# Designing a small binder for a PilZ domain protein

How does a small protein grip a surface that mixes exposed backbone, greasy side chains and charges? Backbone needs well-aligned hydrogen bond partners, nonpolar groups need cover, and charges need water or a counterpart. This site, on a PilZ domain-containing protein from Novosphingobium, asks for all three from a 71-residue minibinder. Every structure and binding effect described here is a computational prediction, not a measurement.

The target sequence: MLVKRAAGHEGNSWGAAPRGPVITATYRRGVLRAKVSVSELTCRSARIDSMDAVKPGMLVWITLPGLEARPATVDWTSGFTAGLSFEAPLHPAILDAILDGRIGSVH

The starting binder: DHNLLFDYFFKLPIPYIDENGKPRVLRLLVGIEKKKNGEVIVYVRADKPPTKQEKELIKKAIEILKKLFAQ

Computed backbone of the complex, before any changes:
């Protein structure tokens, strides 16, 4: 299932630099497990690119590097991108560690 | 129970000229799974419902990606 991208300022080149680091995370919805890429990570939210099609209001679980899986609600979708809102916010020190690469995957 | 734990996961922009002569970009999210038996499975998700022309481009891209990763 595909979601039409919102009109607007999508005239940016495809190769534009991402805002902040891009992180690989594990995502779960029910029995489906998948890789997603995470960008624009904050204490309360994340932007993901996902092969799994979701809708606003869905509950998903995301495992950020070094952390246990956390519940999040899908706030919005645009194409293969979704915005997630964490049920419980990340501690700012943990967020900083993830963004600085101080917490990594156990693989 | 289905797993989308790709070996490779990336965005692929495909520029093309549409039937009216306008330049367009087909934006794909791509996942590549390499199976133990050497089989390559390509997963593709477009950012918008693909047109008929774009569906053909996706078919060609999948064929190319399978060959590229079958190495």
């Amino acid at each position: 299932m595909l979601v039409k991208r919102a009109a607007g300022h999508e005239g940016n080149s495809w190769g534009a630099a991402p805002r902040g680091p891009v992180i690989t995370a594990t995502y779960r919805r029910g029995v489906l497990r998948a890789k997603v890429s995470v960008s624009e990570l904050t204490c309360r939210s994340a932007r993901i690119d996902s092969m799994d099609a979701v809708k606003p209001g869905m509950l998903v679980w995301i495992t950020l590097p070094g952390l246990e899986a956390r519940p999040a609600t899908v706030d919005w979708t645009s194409g293969f991108t979704a915005g997630l809102s964490f049920e419980a916010p990340l501690h700012p020190a943990i967020l900083d560690a993830i963004l600085d690469g101080r917490i990594g995957s156990v693989h | 129970d289905h797993n989308l734990l790709f070996d490779y996961f990336f965005k692929l922009p495909i520029p093309y000229i549409d039937e009216n002569g306008k330049p367009r970009v087909l934006r794909l999210l791509v996942g590549i799974e390499k199976k133990k038996n050497g089989e390559v499975i390509v997963y593709v998700r477009a950012d918008k419902p693909p047109t008929k022309q774009e569906k053909e481009l996706i078919k060609k891209a999948i064929e190319i990606l399978k060959k590229l990763f079958a190495q």

At the start, the binder's N-terminal loop runs along the target's strand from Leu32 to Lys35, while its sheet covers the target's Trp14, Met51 and Phe80. Each design makes substitutions in the best design so far and is compared with it.

## The sheet and the N-terminal loop

The first design changes Phe9 to Leu and Glu63 to Pro. Phe9, on the binder's first strand, rests on the target's Val36, while Glu63, in the helix, has no lasting contact. Is binding enhanced?

Result: No, predicted binding is essentially unaltered, and the starting design stays. Leu9 reaches the target's Val36 and Met51, while binder Phe6 loses its hydrogen bond to the target's Lys35. Gain and loss may cancel.

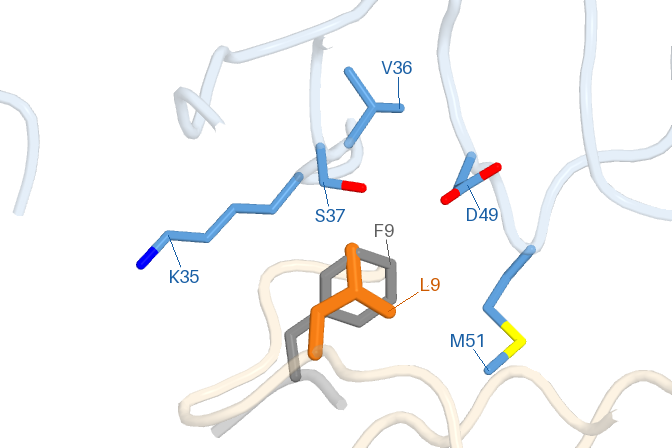
Phe9 to Leu near Val36 and Met51, with the old side chain gray, the new one orange and target residues blue. In every panel, a dashed line is a polar contact in that particular model; the discussion ignores those that don't recur across predictions.

Next come Arg27 to Lys and Tyr43 to Asn. Arg27, on the second strand, lies against the target's Trp14, and Tyr43, on the third, against its Met51. Does this pair enhance binding?

Result: No, it reduces predicted binding. Lys27 still meets Trp14, but Asn43 hardly reaches Met51. A short polar side chain probably covers methionine less well than a ring, though either substitution could be responsible.

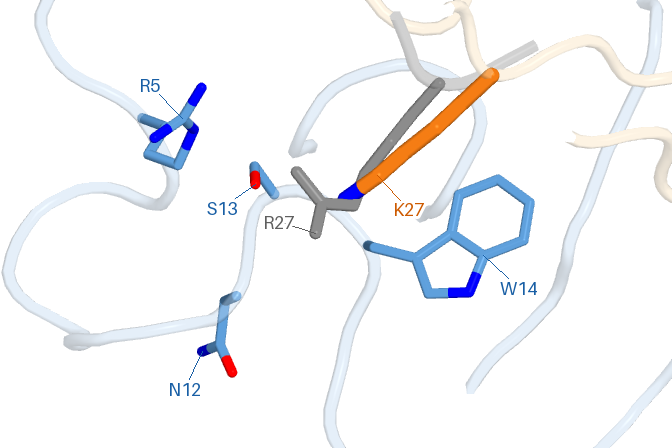
Arg27 to Lys beside the target's Asn12 and Trp14.

Now take Leu4 to Arg with Lys48 to Glu. Loop residue Leu4 touches the target's Leu32, Ala34 and Met51 and forms backbone hydrogen bonds with its Arg33 and Lys35. Lys48 has no steady contact. If built, would this design beat the best so far?

Result: Probably not; it is predicted to fall short. Arg4 only grazes Lys35, and the backbone pairing at this position is gone. A long positive side chain likely suits neither the nonpolar patch nor the positive charges beside it.

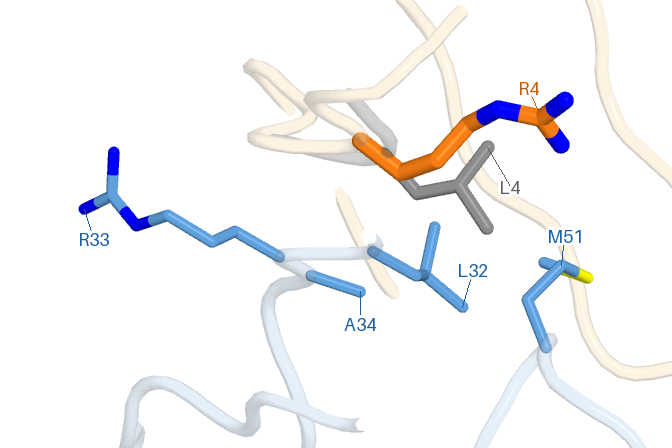
Leu4 to Arg near the target's Leu32, Arg33, Ala34 and Met51.

Another design changes Arg45 to Phe and Ala46 to Leu on the third strand. Arg45 hydrogen bonds to the target's backbone at Ser50, Asp52 and Gly79 and lies against Met51, Ala53 and Phe80. Ala46 just brushes Phe80. What happens to the bound state?

Result: It is strongly destabilised in the model, and no reliable pose emerges. Phenylalanine cannot donate arginine's hydrogen bonds, a plausible cause, although the bulkier Leu46 may also matter.

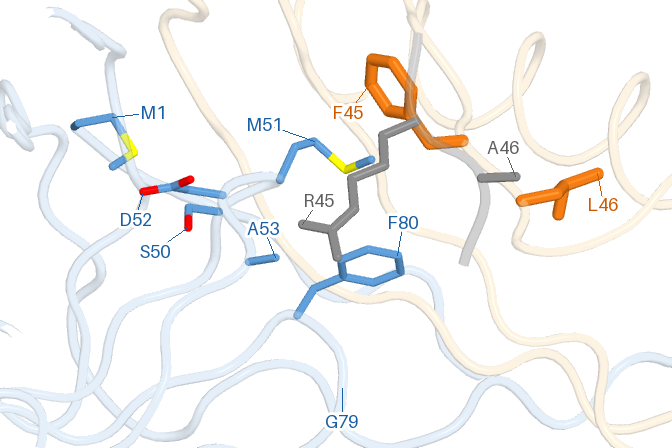
Arg45 to Phe and Ala46 to Leu, with the target's Ser50 through Ala53, Gly79 and Phe80.

## The periphery of the interface

Consider Glu33 to Ile, on the binder's second strand, with Glu63 to Pro in its helix. Neither glutamate holds a steady contact with the target. Should we expect a boost?

Result: Yes, a boost is predicted, and both substitutions carry forward. Neither new residue engages the target, but the pose shifts. Binder Phe9 reaches the target's Asp49, and binder Asp47 hydrogen bonds to its Trp14 and the backbone of Phe80. The effect seems indirect, perhaps helped by isoleucine's preference for strands.

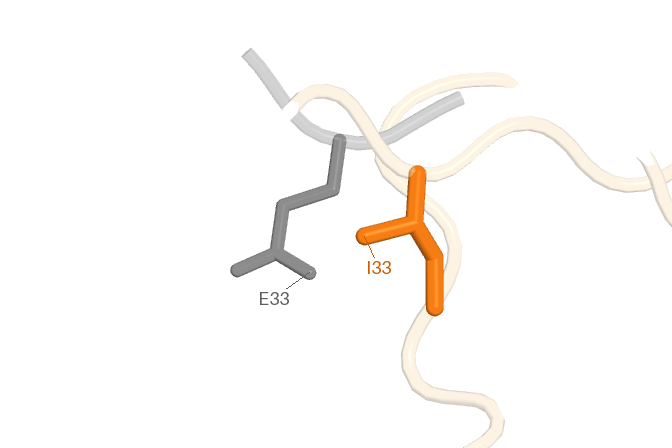
Glu33 to Ile, with no target residue close enough to draw.

Next are His2 to Asn and Ile41 to Arg. In the current pose, His2 touches the target's Val31 and pairs backbone to backbone with its Arg33. Ile41, on the third strand, makes no lasting contact. Is this a downgrade?

Result: No, it is a predicted upgrade and becomes the best design so far. Asn2 keeps the same contacts, Arg41 makes none, and the pose shifts again, losing the new hydrogen bonds from Asp47. The contacts do not explain the gain.

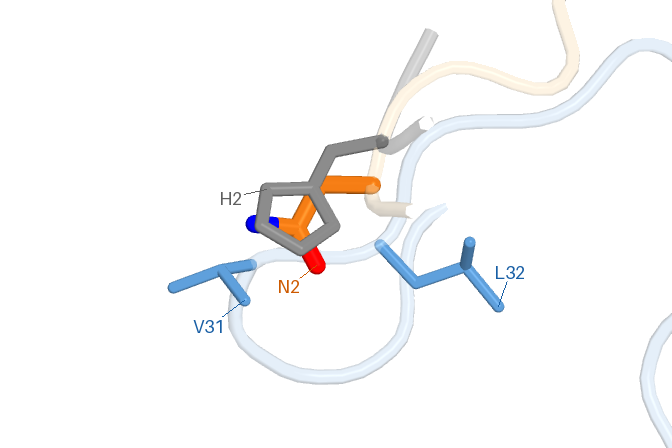
His2 to Asn beside the target's Val31 and Leu32.

## The surface around the target's Asp49 and Met51

This design pairs Phe9 to Leu with Leu29 to Gln. Phe9 now touches the target's Val36, Ser37 and Asp49. Leu29, on the second strand, lies against its Asp49, Ser50, Met51 and Phe80. Is binding enhanced?

Result: No, predicted binding is greatly diminished, with no dependable pose. Since Leu9 was tolerated earlier, suspicion falls on Gln29, which would put a polar amide against methionine and phenylalanine.

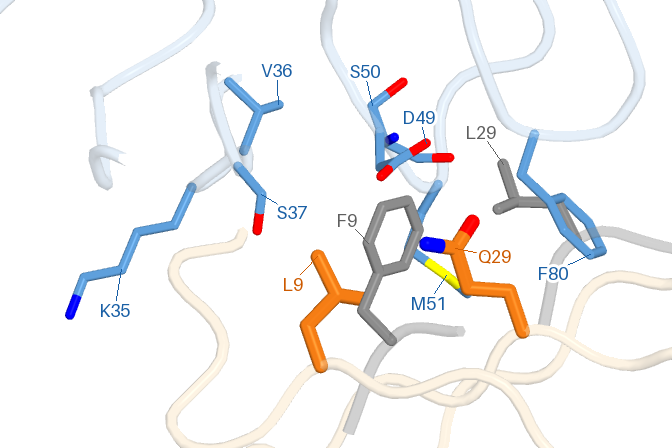
Phe9 to Leu and Leu29 to Gln near the target's Val36, Asp49, Met51 and Phe80.

Phe9 to Tyr adds a hydroxyl to the ring by the target's Val36, while Tyr43 to Phe removes one from the ring on its Met51. Does the exchange enhance binding?

Result: No, it sharply reduces predicted binding. Tyr9 touches the target's Lys35 and Val36 and hydrogen bonds to the backbone of Asp49 and Met51, while Phe43 stays on Met51. The new bonds may not repay the cost of stripping water from the hydroxyl, or Tyr43's own hydroxyl may be missed.

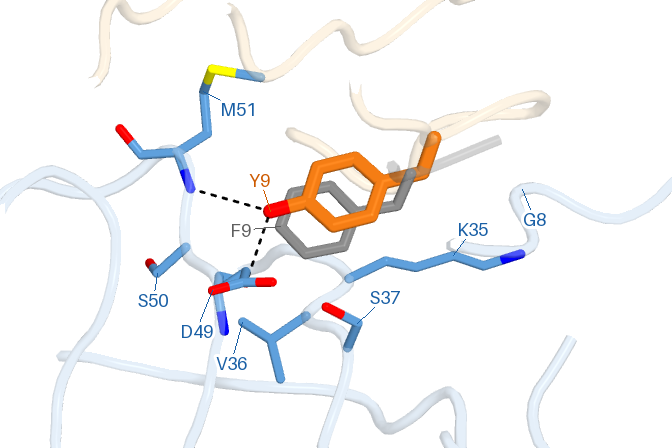
Phe9 to Tyr among the target's Lys35, Val36, Asp49 and Met51.

Now Phe9 to Tyr comes with Leu29 to Ala, altering both nonpolar residues that rest on the target's Asp49. Would this design beat the best so far?

Result: Probably not; it is predicted to fall far short. Tyr9 hydrogen bonds to the target's Asp49 and touches Met51. Ala29 keeps Met51 and Phe80 but loses Asp49 and Ser50, and binder Leu4 loses its backbone bond to the target's Lys35. Alanine probably underfills the space, though tyrosine is again a suspect.

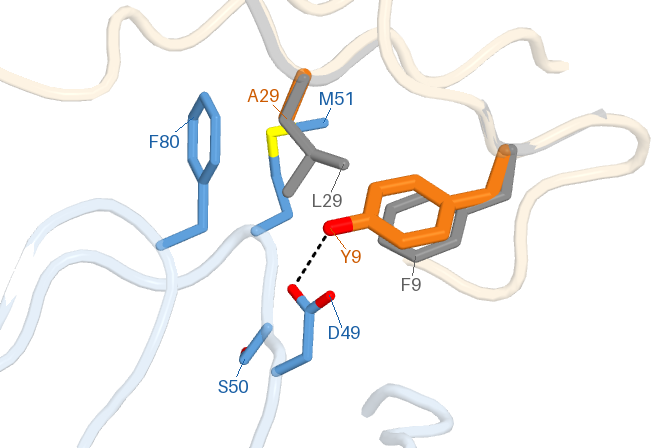
Phe9 to Tyr and Leu29 to Ala near the target's Asp49, Met51 and Phe80, with the old binder laid onto the new pose.

## Along the target's exposed strand

Take Asn3 to Asp and Phe6 to Ile in the N-terminal loop. Asn3 grazes the target's Arg33, while Phe6 rests on its Met51 and makes a backbone hydrogen bond with its Lys35. How is the bound state affected?

Result: It is predicted to be much less stable. Asp3 finds no steady partner, Ile6 scarcely reaches Lys35 or Met51, and binder Asn2 loses its hold on the target's Val31 and Arg33. Branched isoleucine may fit poorly where a flat ring sat, loosening the loop.

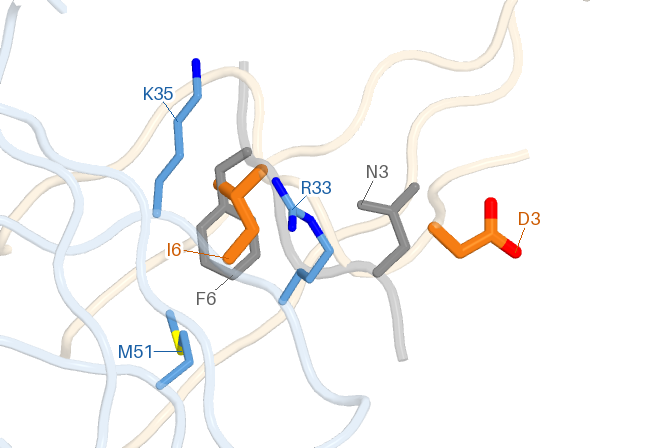
Phe6 to Ile and Asn3 to Asp near the target's Arg33, Lys35 and Met51.

Next are Tyr8 to His and Phe9 to Leu on the first strand. Tyr8 has no lasting contact, and Phe9 touches the target's Val36, Ser37 and Asp49. Should we expect a boost?

Result: Yes, the model points to a boost, and both substitutions are kept. His8 has no steady contact, and Leu9 retains Val36 and Ser37. Binder Leu5 and Phe6 now lie against the target's Lys35, although Phe6 loses its hydrogen bond. The loop may settle better, but Leu9 brought no gain in its earlier pairings and cannot take sole credit.

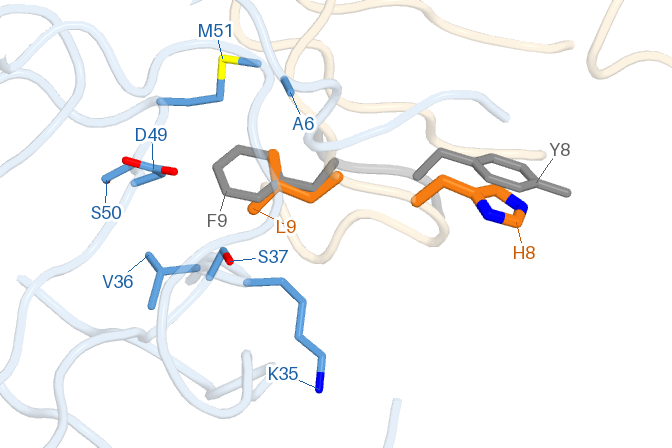
Phe9 to Leu and Tyr8 to His near the target's Lys35, Val36 and Ser37.

Then come Leu5 to Glu and Asp47 to Glu, both in loops. Leu5 lies along the target's Arg33, Ala34 and Lys35, and Asp47 against its Phe80. Is this a downgrade?

Result: Yes, a predicted downgrade. Both glutamates keep those neighbours, but the pose shifts and binder Phe6 leaves the target's Lys35. No salt bridge appears for Glu5, suggesting that the nonpolar stems of arginine and lysine are better served by leucine.

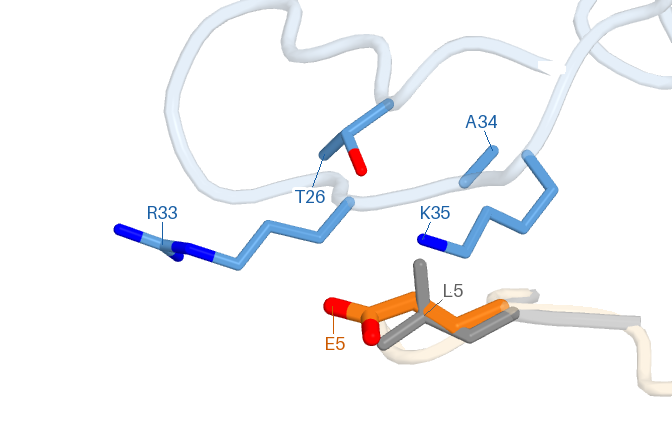
Leu5 to Glu beside the target's Arg33, Ala34 and Lys35.

Another design changes Phe6 to Tyr and Phe10 to His. Phe6 sits against the target's Lys35 and Met51, while Phe10, on the first strand, has no steady contact. Is binding enhanced?

Result: No, predicted binding is diminished. Tyr6 keeps both contacts, the pose shifts, and binder Leu9 gains the target's Met51. The contacts offer no clear cause; His10 might support the binder's fold less well.

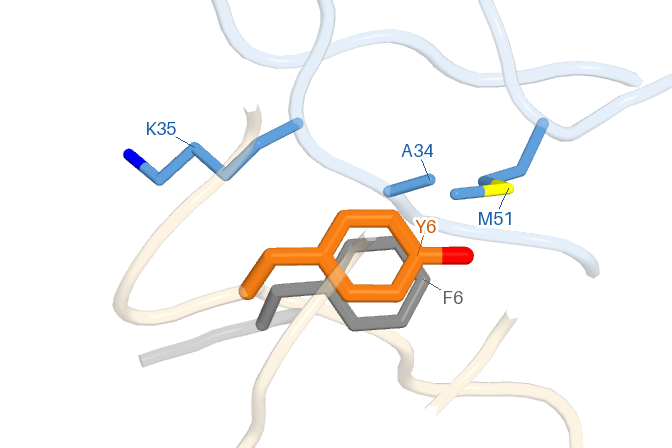
Phe6 to Tyr near the target's Ala34, Lys35 and Met51.

Now Phe6 to Leu comes with Arg27 to Leu, replacing the ring on the target's Lys35 and Met51 and the arginine on its Trp14. Does this enhance binding?

Result: No, it reduces predicted binding. In a shifted pose, Leu6 makes a backbone hydrogen bond with Lys35 but leaves Met51, which binder Leu4 and Leu9 now touch. Leu27 trades Trp14 for the target's Phe80. Losing a positive charge against tryptophan's ring may be part of the cost.

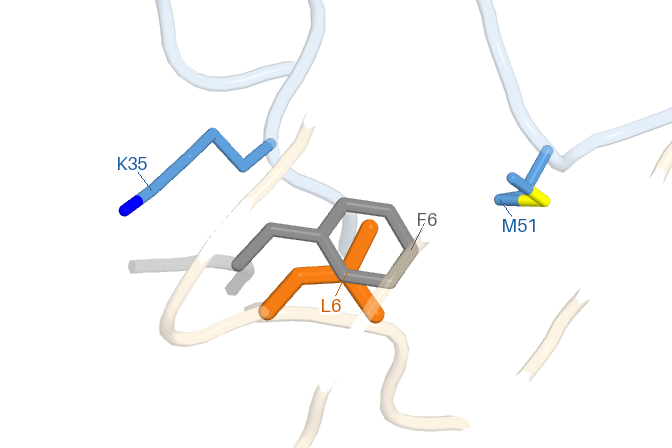
Phe6 to Leu beside the target's Lys35 and Met51.

## Residues that graze the target

Consider Asp1 to Leu and Ala46 to Leu. The terminal Asp1 just brushes the target's Leu32, as Ala46 does its Phe80. Would this design beat the best so far?

Result: Probably not; it is predicted to fall far short. Leu1 finds no steady contact and Leu46 still only grazes Phe80. Binder Asn2 gains the target's Leu32, and Asp47 a hydrogen bond to Phe80's backbone, so the contacts do not explain the drop. Leu46 may crowd the binder's own fold.

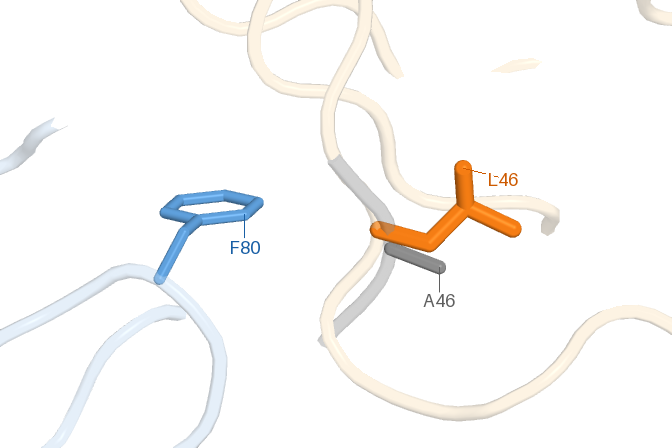
Ala46 to Leu near the target's Phe80.

Now take Leu28 to Lys and Val44 to His, on the second and third strands. Leu28 barely reaches the target's Trp14 and Phe80, and Val44 its Met51. What happens to the bound state?

Result: It is strongly destabilised in the model, with no reliable pose. Strand side chains alternate faces, so these neighbours of Leu29 and Arg45 probably point into the binder's core, where polar groups would be costly.

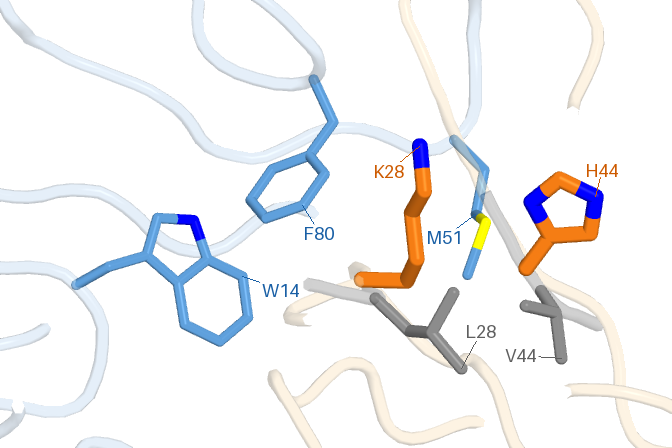
Val44 to His and Leu28 to Lys near the target's Trp14, Met51 and Phe80, with the variant laid onto the earlier design's pose.

## What this target wants

The best design overall carries His2 to Asn, Tyr8 to His, Phe9 to Leu, Glu33 to Ile, Ile41 to Arg and Glu63 to Pro. It is predicted to bind far better than the start, with a confidently modelled interface.

Its sequence: DNNLLFDHLFKLPIPYIDENGKPRVLRLLVGIIKKKNGEVRVYVRADKPPTKQEKELIKKAIPILKKLFAQ

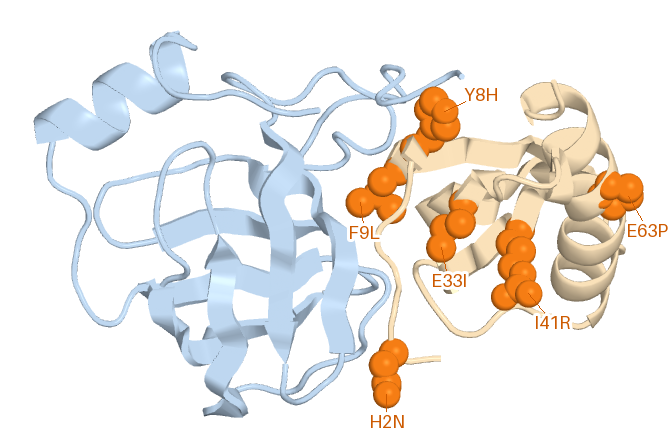
The final complex, with the target pale blue, the binder pale orange and the side chains that differ from the start as orange spheres.

Because substitutions came in pairs, the lessons for single positions are inferences. The predictions favor a binder loop that pairs its backbone with the target's Arg33 and Lys35 through positions 2 and 4, with leucines at 4 and 5 and phenylalanine at 6 covering that strand and Met51. Position 9 suits a nonpolar residue such as leucine against the target's Val36.

On the binder's sheet, they favor Leu29 over the target's Met51 and Phe80, Tyr43 on Met51, Arg27 on Trp14, and Arg45 donating hydrogen bonds to the backbone of Ser50, Asp52 and Gly79. Binder Lys11, never varied, keeps a salt bridge to the target's Asp49.

The predictions disfavor designs with charges at binder positions 4 or 5, tyrosine at 9, a small or polar residue at 29, leucine at 46, or polar residues at 28 and 44. They favor keeping the central contacts intact while exploring positions around them, since extra hydrogen bonds alone do not ensure better predicted binding.